The starting design is a 64-residue helical minibinder that rests its first and third helices against a family 25 glycosyl hydrolase from Veillonellaceae. Every structure and every judgement of binding here is predicted by computation, and none is measured.

Target sequence: MNVIDLSDWNENVDWSRFIDHGIGGVIVKISEGRTLSELFAKNIAGAAARGLPWGVYCFSHAQTTERAKEEAQTVIDALDTLGYGTPDLGIWLDIEAPEVVGQNADDVTAICSAFISACNAAGYSAGIYASLSTLTDCINVNDLADYVPYWCAQYAEKCDFLDYYPDNRLTGWQCTDSYIIDGNTYDLSVWY

Starting binder sequence: PGYERIREIVKRQYEELKDNPDVDPKILEKAEKFLESDDDDSDKWEEILLDLVNQKLKILAKDQ

In silico complex, binder last:
Amino acid sequence: MNVIDLSDWNENVDWSRFIDHGIGGVIVKISEGRTLSELFAKNIAGAAARGLPWGVYCFSHAQTTERAKEEAQTVIDALDTLGYGTPDLGIWLDIEAPEVVGQNADDVTAICSAFISACNAAGYSAGIYASLSTLTDCINVNDLADYVPYWCAQYAEKCDFLDYYPDNRLTGWQCTDSYIIDGNTYDLSVWY
Amino acid sequence: PGYERIREIVKRQYEELKDNPDVDPKILEKAEKFLESDDDDSDKWEEILLDLVNQKLKILAKDQ
Repeated sequence: MNVIDLSDWNENVDWSRFIDHGIGGVIVKISEGRTLSELFAKNIAGAAARGLPWGVYCFSHAQTTERAKEEAQTVIDALDTLGYGTPDLGIWLDIEAPEVVGQNADDVTAICSAFISACNAAGYSAGIYASLSTLTDCINVNDLADYVPYWCAQYAEKCDFLDYYPDNRLTGWQCTDSYIIDGNTYDLSVWY
Repeated sequence: PGYERIREIVKRQYEELKDNPDVDPKILEKAEKFLESDDDDSDKWEEILLDLVNQKLKILAKDQ
């Protein structure tokens, strides 16, 4: 299934054009750090109104497990306010901010675990979005729980995630940041 | 189809909000009319979803 992700940079979305181009779902930026994204409610409502499966992502700035729990709580509170139930395509912690990935791998791993555990305690599944190089170099994937799903960015002809982590769960592969629909550029993922 | 799921969400939110005096009665009337209709216009359902969510966000901000 083909999935795109949306943020506040994707204004005036034309949902019919996504469907015409074979898009089967969307991942919407819901927050950055502890701040809700301006367009989160509009983008989720647009997908929901059209029966398009949707998920959310949080762009993390967490440098401690306490901050990671606060980021999770921001997402949980927003989802509870929406009242749509569990996101169809899950919750994703986006690990790419320089101050996050620059930490020791054990600290980044603890941040990921704290976010995921907080979401799970509230009744939500959560996983990790990161580039393949971030997953291999900045996170100790083998120290995370076996049930954790991964949304891996690798702009290539194939995703190598399962070559590194054959026993882990690859849920999505972000394969390009240059997918064109009517002159507009989107991130495109293959969703499994 | 997908609008049956959305109709159920809107119905639940309407029932949650209908007796709250802080909710704009025009929004409640609009939601009630859509729930009684056979309308399947995704743009209109998107609008009512947003109206209801924005009312909930307003109420939460006021209570803080």

The binder's helix 3 lies across an alanine-rich target helix. Binder W45, L49 and L50 cover its small side chains, while binder D43 and E46 form salt bridges with target R50. Farther along, binder V53, K56, L57 and L60 meet the target around T81, L82 and Y84. From helix 1, binder I6 and I9 add nonpolar packing, R5 pairs with target D88, and R12 and Q13 hydrogen-bond to the target backbone at G83 and L82.

Each mutation is made in the binder and judged against the current lead, the best design so far. We begin with I6->A in helix 1, where the isoleucine packs against target A48 and A49. Predicted binding is stronger, and this design becomes the current lead. The alanine only grazes those two residues, so added contact cannot explain the gain. Perhaps the smaller side chain lets the helices settle more comfortably against the target.

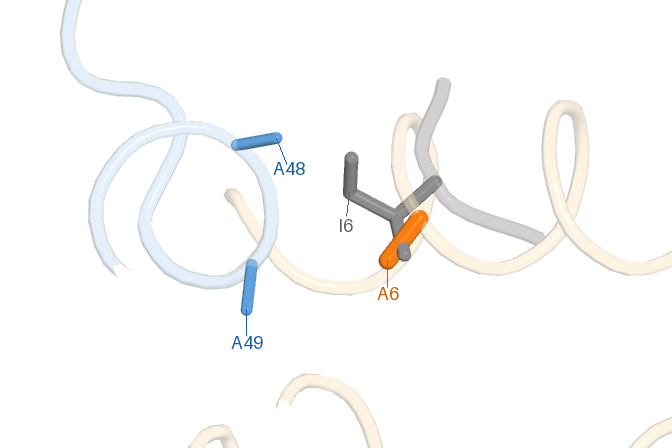
I6->A beside target A48 and A49, with the old side chain in gray, the new one in orange and target residues in blue. Each close-up shows one of several predicted models, with close polar atoms joined by dashes; a bond that most other predictions lack is treated as absent in the text.

The next design combines D43->E, E46->Q and L50->R in helix 3. Both original acids pair with target R50, binder E46 also lies against target A45 and G46, and the leucine covers target A41 and K42. The modelled interaction gets much weaker, and no reliable pose emerges. Neutralizing an acid and placing a positive charge near target K42 could both hurt, but the three mutations cannot be judged separately.

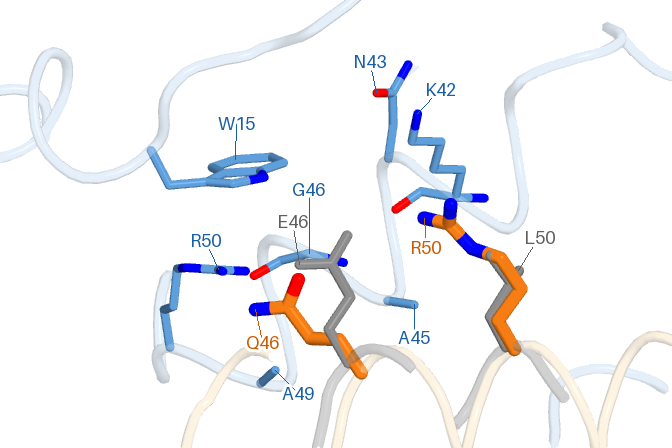
E46->Q and L50->R, laid onto the earlier design's pose, near target K42, A45, G46, A49 and R50.

Now consider S42->V, also in helix 3. In the current lead, this serine packs against target R50 and hydrogen-bonds to the backbone of target A49. The mutation is expected to reduce affinity, so the serine stays. Valine still meets the arginine but has no hydroxyl for the hydrogen bond, and binder L49 loses touch with target A45. The missing bond is a plausible cost in this setting.

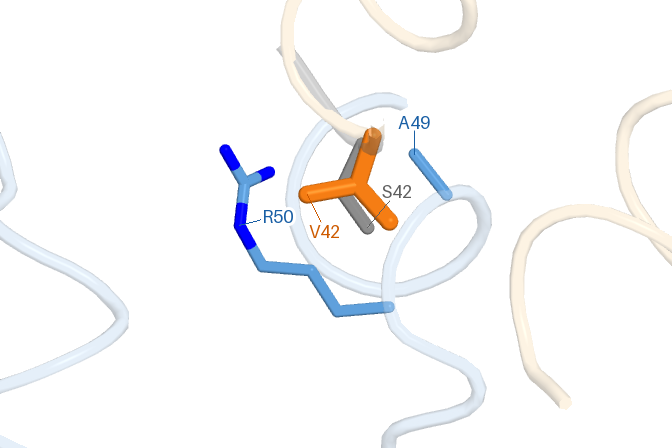
S42->V next to target A49 and R50.

Near the start of helix 1, G2->S replaces a glycine that only brushes target A48 through G51. Predicted binding is essentially unchanged, and the current lead stands. The serine packs against target R50, but a small contact at the edge of the interface seems to be worth little.

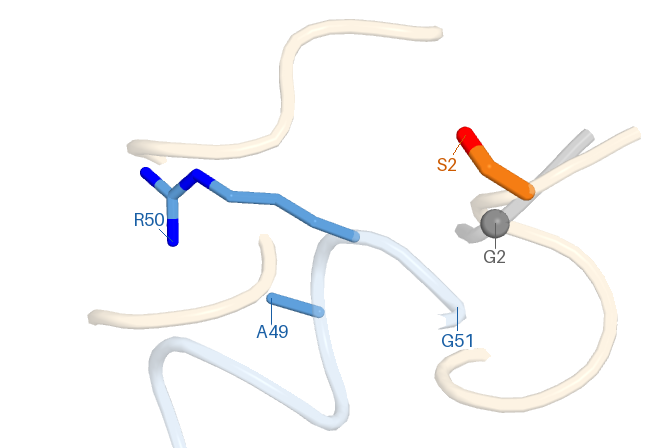
G2->S with target A49, R50 and G51.

With D43->Y, an aromatic ring replaces one of the helix 3 acids paired with target R50. Predicted binding is far weaker. The tyrosine hardly reaches target D14 and R50, and the salt bridge is gone. Binder S42 also loses its hydrogen bond, and binder L49 its contact with target A45. The charge pair probably helps hold this end of the helix in place.

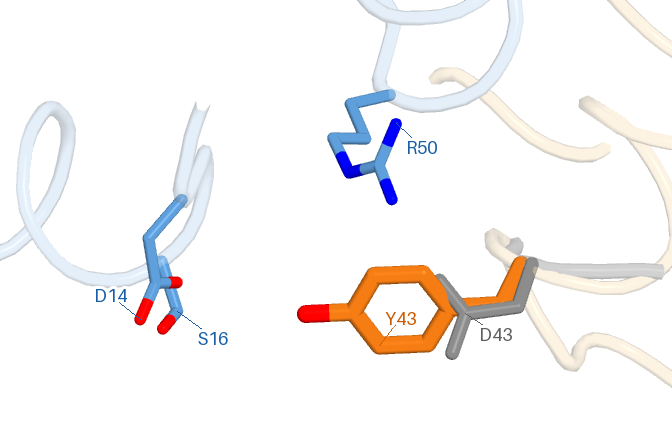
D43->Y among target D14, S16 and R50.

Back in helix 1, I9->R changes the residue that packs against target Y84. This is expected to reduce affinity sharply, and the binder has no dependable pose from which to read new contacts. A likely explanation is that the site needs a compact nonpolar group, since burying a charge without a partner is costly.

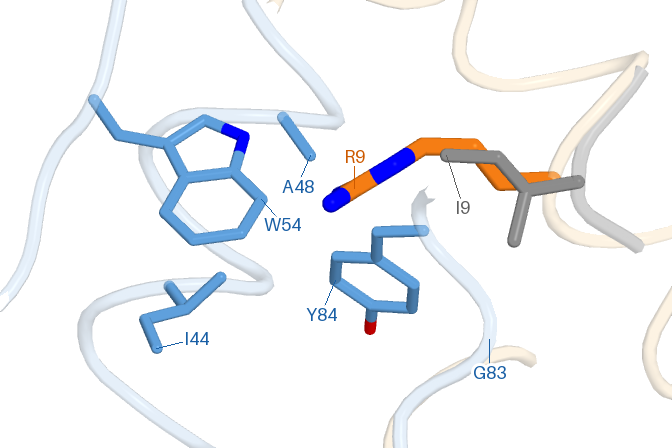
I9->R, laid onto the earlier design's pose, near target I44, A48, W54, G83 and Y84.

The mutation V53->A trims a helix 3 side chain that sits against target L82 and Y84. The modelled interaction gets stronger, and the current lead now carries both A6 and A53. The new alanine makes only glancing contact with either target residue. As at binder position 6, relief of crowding is possible, and alanine also favors a helix more than valine does. The contacts alone do not settle the cause.

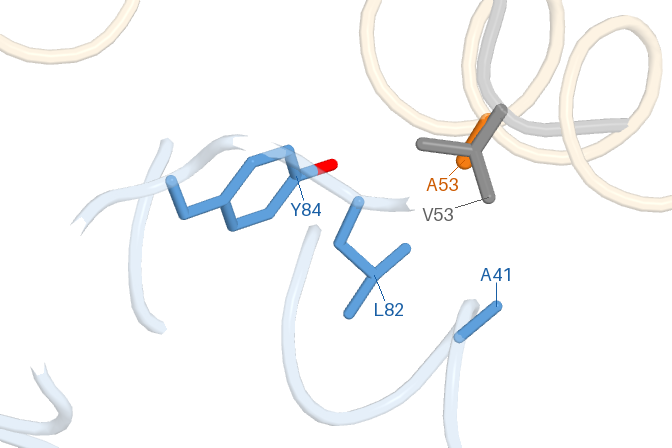
V53->A facing target A41, L82 and Y84.

Next comes E46->L. The helix 3 glutamate lies over target A45 and G46 and forms a salt bridge with target R50. Predicted binding is much weaker. Leucine keeps the packing but cannot pair with the arginine. Nearby contacts shift too: binder L50 trades target A41 for A45, binder L49 leaves target A48, and binder A6 leaves target A49. This suggests that covering the surface is not enough, and that the charge matters.

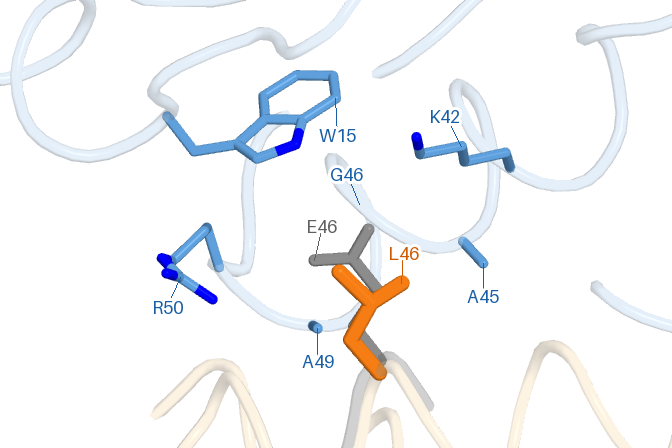
E46->L with target K42, A45, G46, A49 and R50.

In the middle of helix 3, L49->M alters a leucine that touches target A45, A48, A49 and Y84. The mutation is expected to reduce affinity and is not kept. Methionine loses target A48, although a backbone hydrogen bond to target Y84 appears and binder A53 packs against that tyrosine. Branched leucine may simply fill this shallow surface better than a slender, flexible chain.

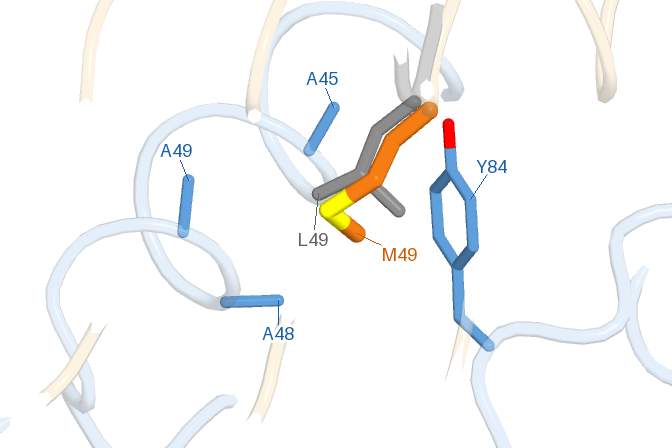
L49->M among target A45, A48, A49 and Y84.

Its neighbor is changed by L50->K, where the leucine rests on target A41 and K42. The modelled interaction gets far weaker. The lysine retains only target K42, and binder A6 slips off target A49, though binder L49 gains a backbone hydrogen bond to target Y84. Lost nonpolar cover and repulsion between the two lysines are the likely costs. The earlier design with arginine here is consistent with that reading.

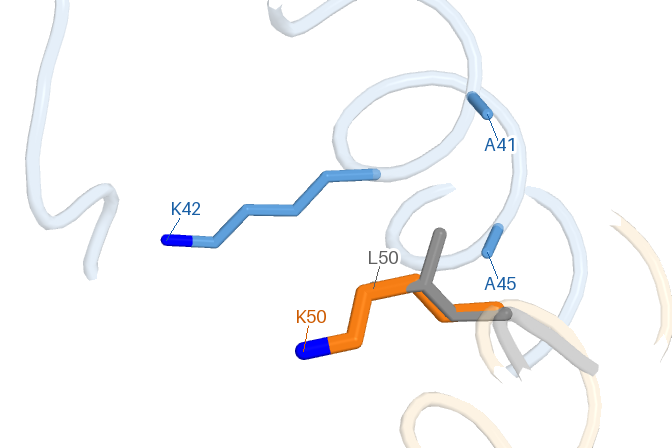
L50->K beside target A41, K42 and A45.

In helix 1, Y3->F removes the hydroxyl from a tyrosine whose backbone hydrogen-bonds to the backbone of target A49. Predicted binding stays about the same, and the current lead is retained. Phenylalanine only skims that alanine, and binder A6 loses its packing there as well. Neither these contacts nor the hydroxyl appears essential.

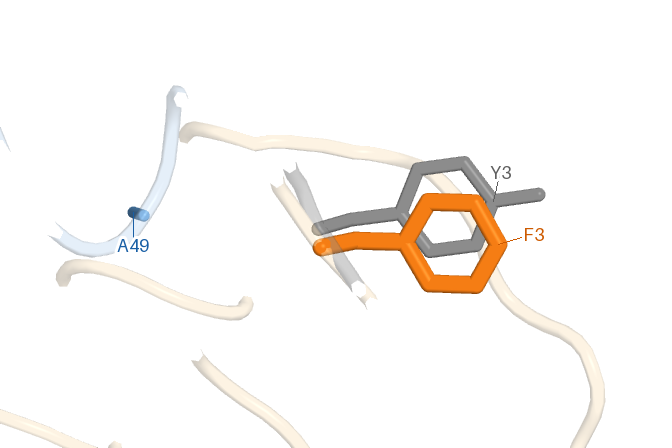
Y3->F near target A49.

The mutation E46->K reverses the charge of the glutamate that covers target A45 and G46 and pairs with target R50. It is expected to reduce affinity greatly. Lysine preserves the packing, but the salt bridge disappears, as does the contact of binder A6 with target A49. Like charges may repel here, although the result with leucine suggests that losing the acid is already costly.

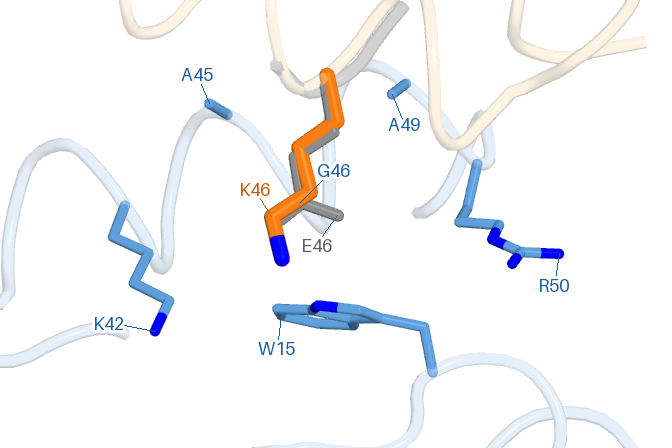
E46->K with target K42, A45, G46, A49 and R50.

With I9->L, the helix 1 isoleucine against target Y84 gives way to its isomer. The modelled interaction holds about steady, so the isoleucine remains. Leucine packs against the same tyrosine, while binder L49 loses target A45. Set beside the arginine design, this suggests that nonpolar character matters more here than exact branching.

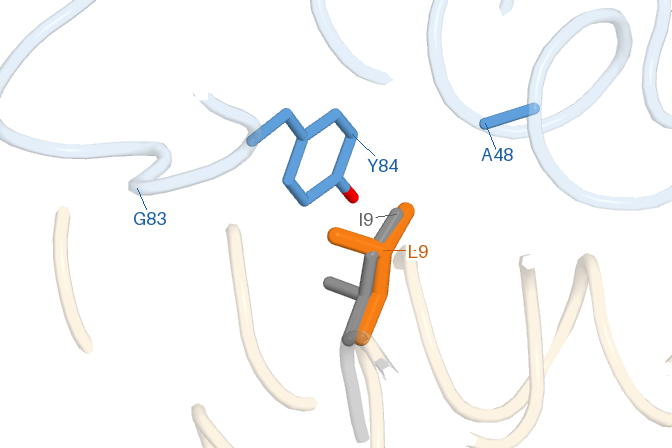
I9->L beside target A48, G83 and Y84.

Another design joins S42->V, W45->L and L60->A along helix 3. In the current lead, the serine touches target R50 and hydrogen-bonds to the backbone of target A49, the tryptophan scarcely meets that alanine, and the leucine packs against target T81. Together the mutations are expected to enhance affinity, and all three enter the current lead.

Binder V42 keeps the arginine contact without the hydrogen bond, L45 now packs against target A49, and A60 largely withdraws from target T81. Binder A6 and L49 lose contact with target A49 and A45, respectively. A better fit at binder position 45 is plausible, but no single mutation can take the credit. Recall that S42->V alone weakened predicted binding in an earlier lead. Its effect may depend on its surroundings, or the other mutations may outweigh it.

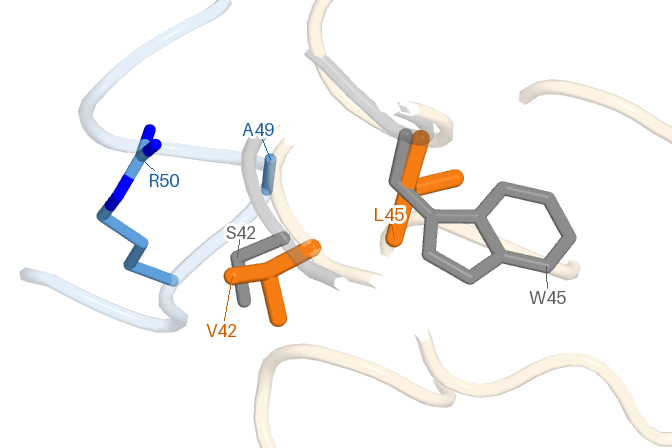
S42->V and W45->L beside target A49 and R50.

We return to helix 1 with G2->A, where the glycine now lightly touches target A48 and G51. Predicted binding shows no real change, and the glycine stays. Alanine packs against target G51, but as with serine, extra contact at this edge brings no evident benefit.

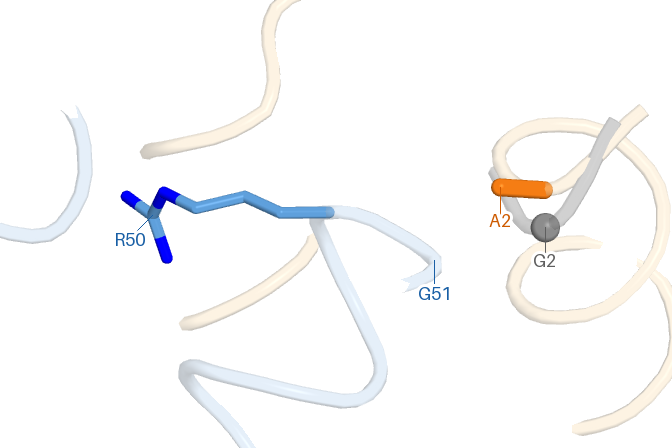
G2->A near target R50 and G51.

In E46->F, a large ring replaces the glutamate that spans target A45 and G46 and pairs with target R50. The modelled interaction gets weaker, and the glutamate is kept. Phenylalanine preserves the packing and extends it to target K42. Binder V42 also gains contact with target A49, and binder L49 a backbone hydrogen bond to target Y84. These additions may soften the loss of the salt bridge, but apparently do not repay it.

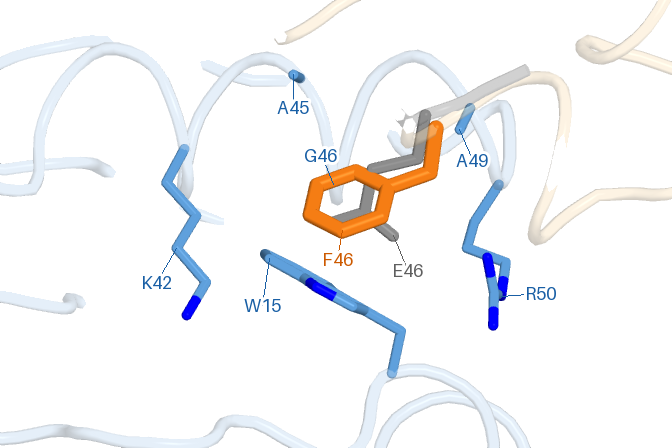
E46->F with target K42, A45, G46, A49 and R50.

Now take V10->A in helix 1 together with A61->K and D63->H at the end of helix 3. None of the original residues has a lasting contact with the target. Predicted binding is about the same, and the current lead stands. The replacements also stay clear of the target, which probably explains the small effect, although binder L49 loses its contact with target Y84.

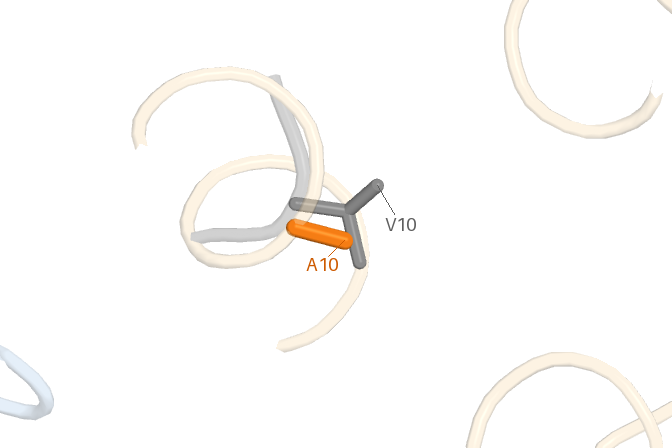
V10->A, with no target residue close enough to be drawn.

The best design overall carries I6->A, S42->V, W45->L, V53->A and L60->A. Its predicted binding is far stronger than that of the starting design, and its interface is modelled with confidence.

Final binder sequence: PGYERAREIVKRQYEELKDNPDVDPKILEKAEKFLESDDDDVDKLEEILLDLANQKLKIAAKDQ

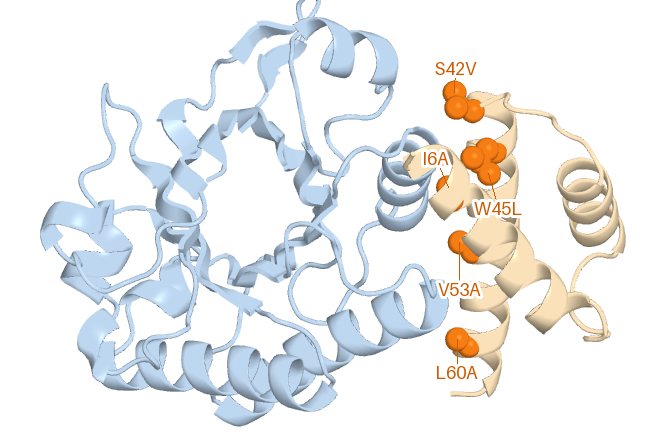
The whole final complex, with the target in pale blue, the binder in pale orange and the side chains that differ from the start as orange spheres.

For this target, the predictions favor acids at binder positions 43 and 46, both paired with target R50. Beside them, they favor nonpolar side chains of moderate size: leucine at binder 49 over target A48, A49 and Y84, leucine at binder 50 against target A41 and K42, and isoleucine or leucine at binder 9 against target Y84. Alanine is preferred to the larger original residues at binder 6 and 53, while V42, L45 and A60 are supported only as a set.

Binder R5, R12, Q13, K56 and L57 complete the modelled interface around target D88, T81 through G83 and F40, but their importance is untested. The predictions argue against positive charge at binder 9, 46 or 50, against methionine at binder 49, and against trading either acid for a bulky uncharged residue, even one that adds packing.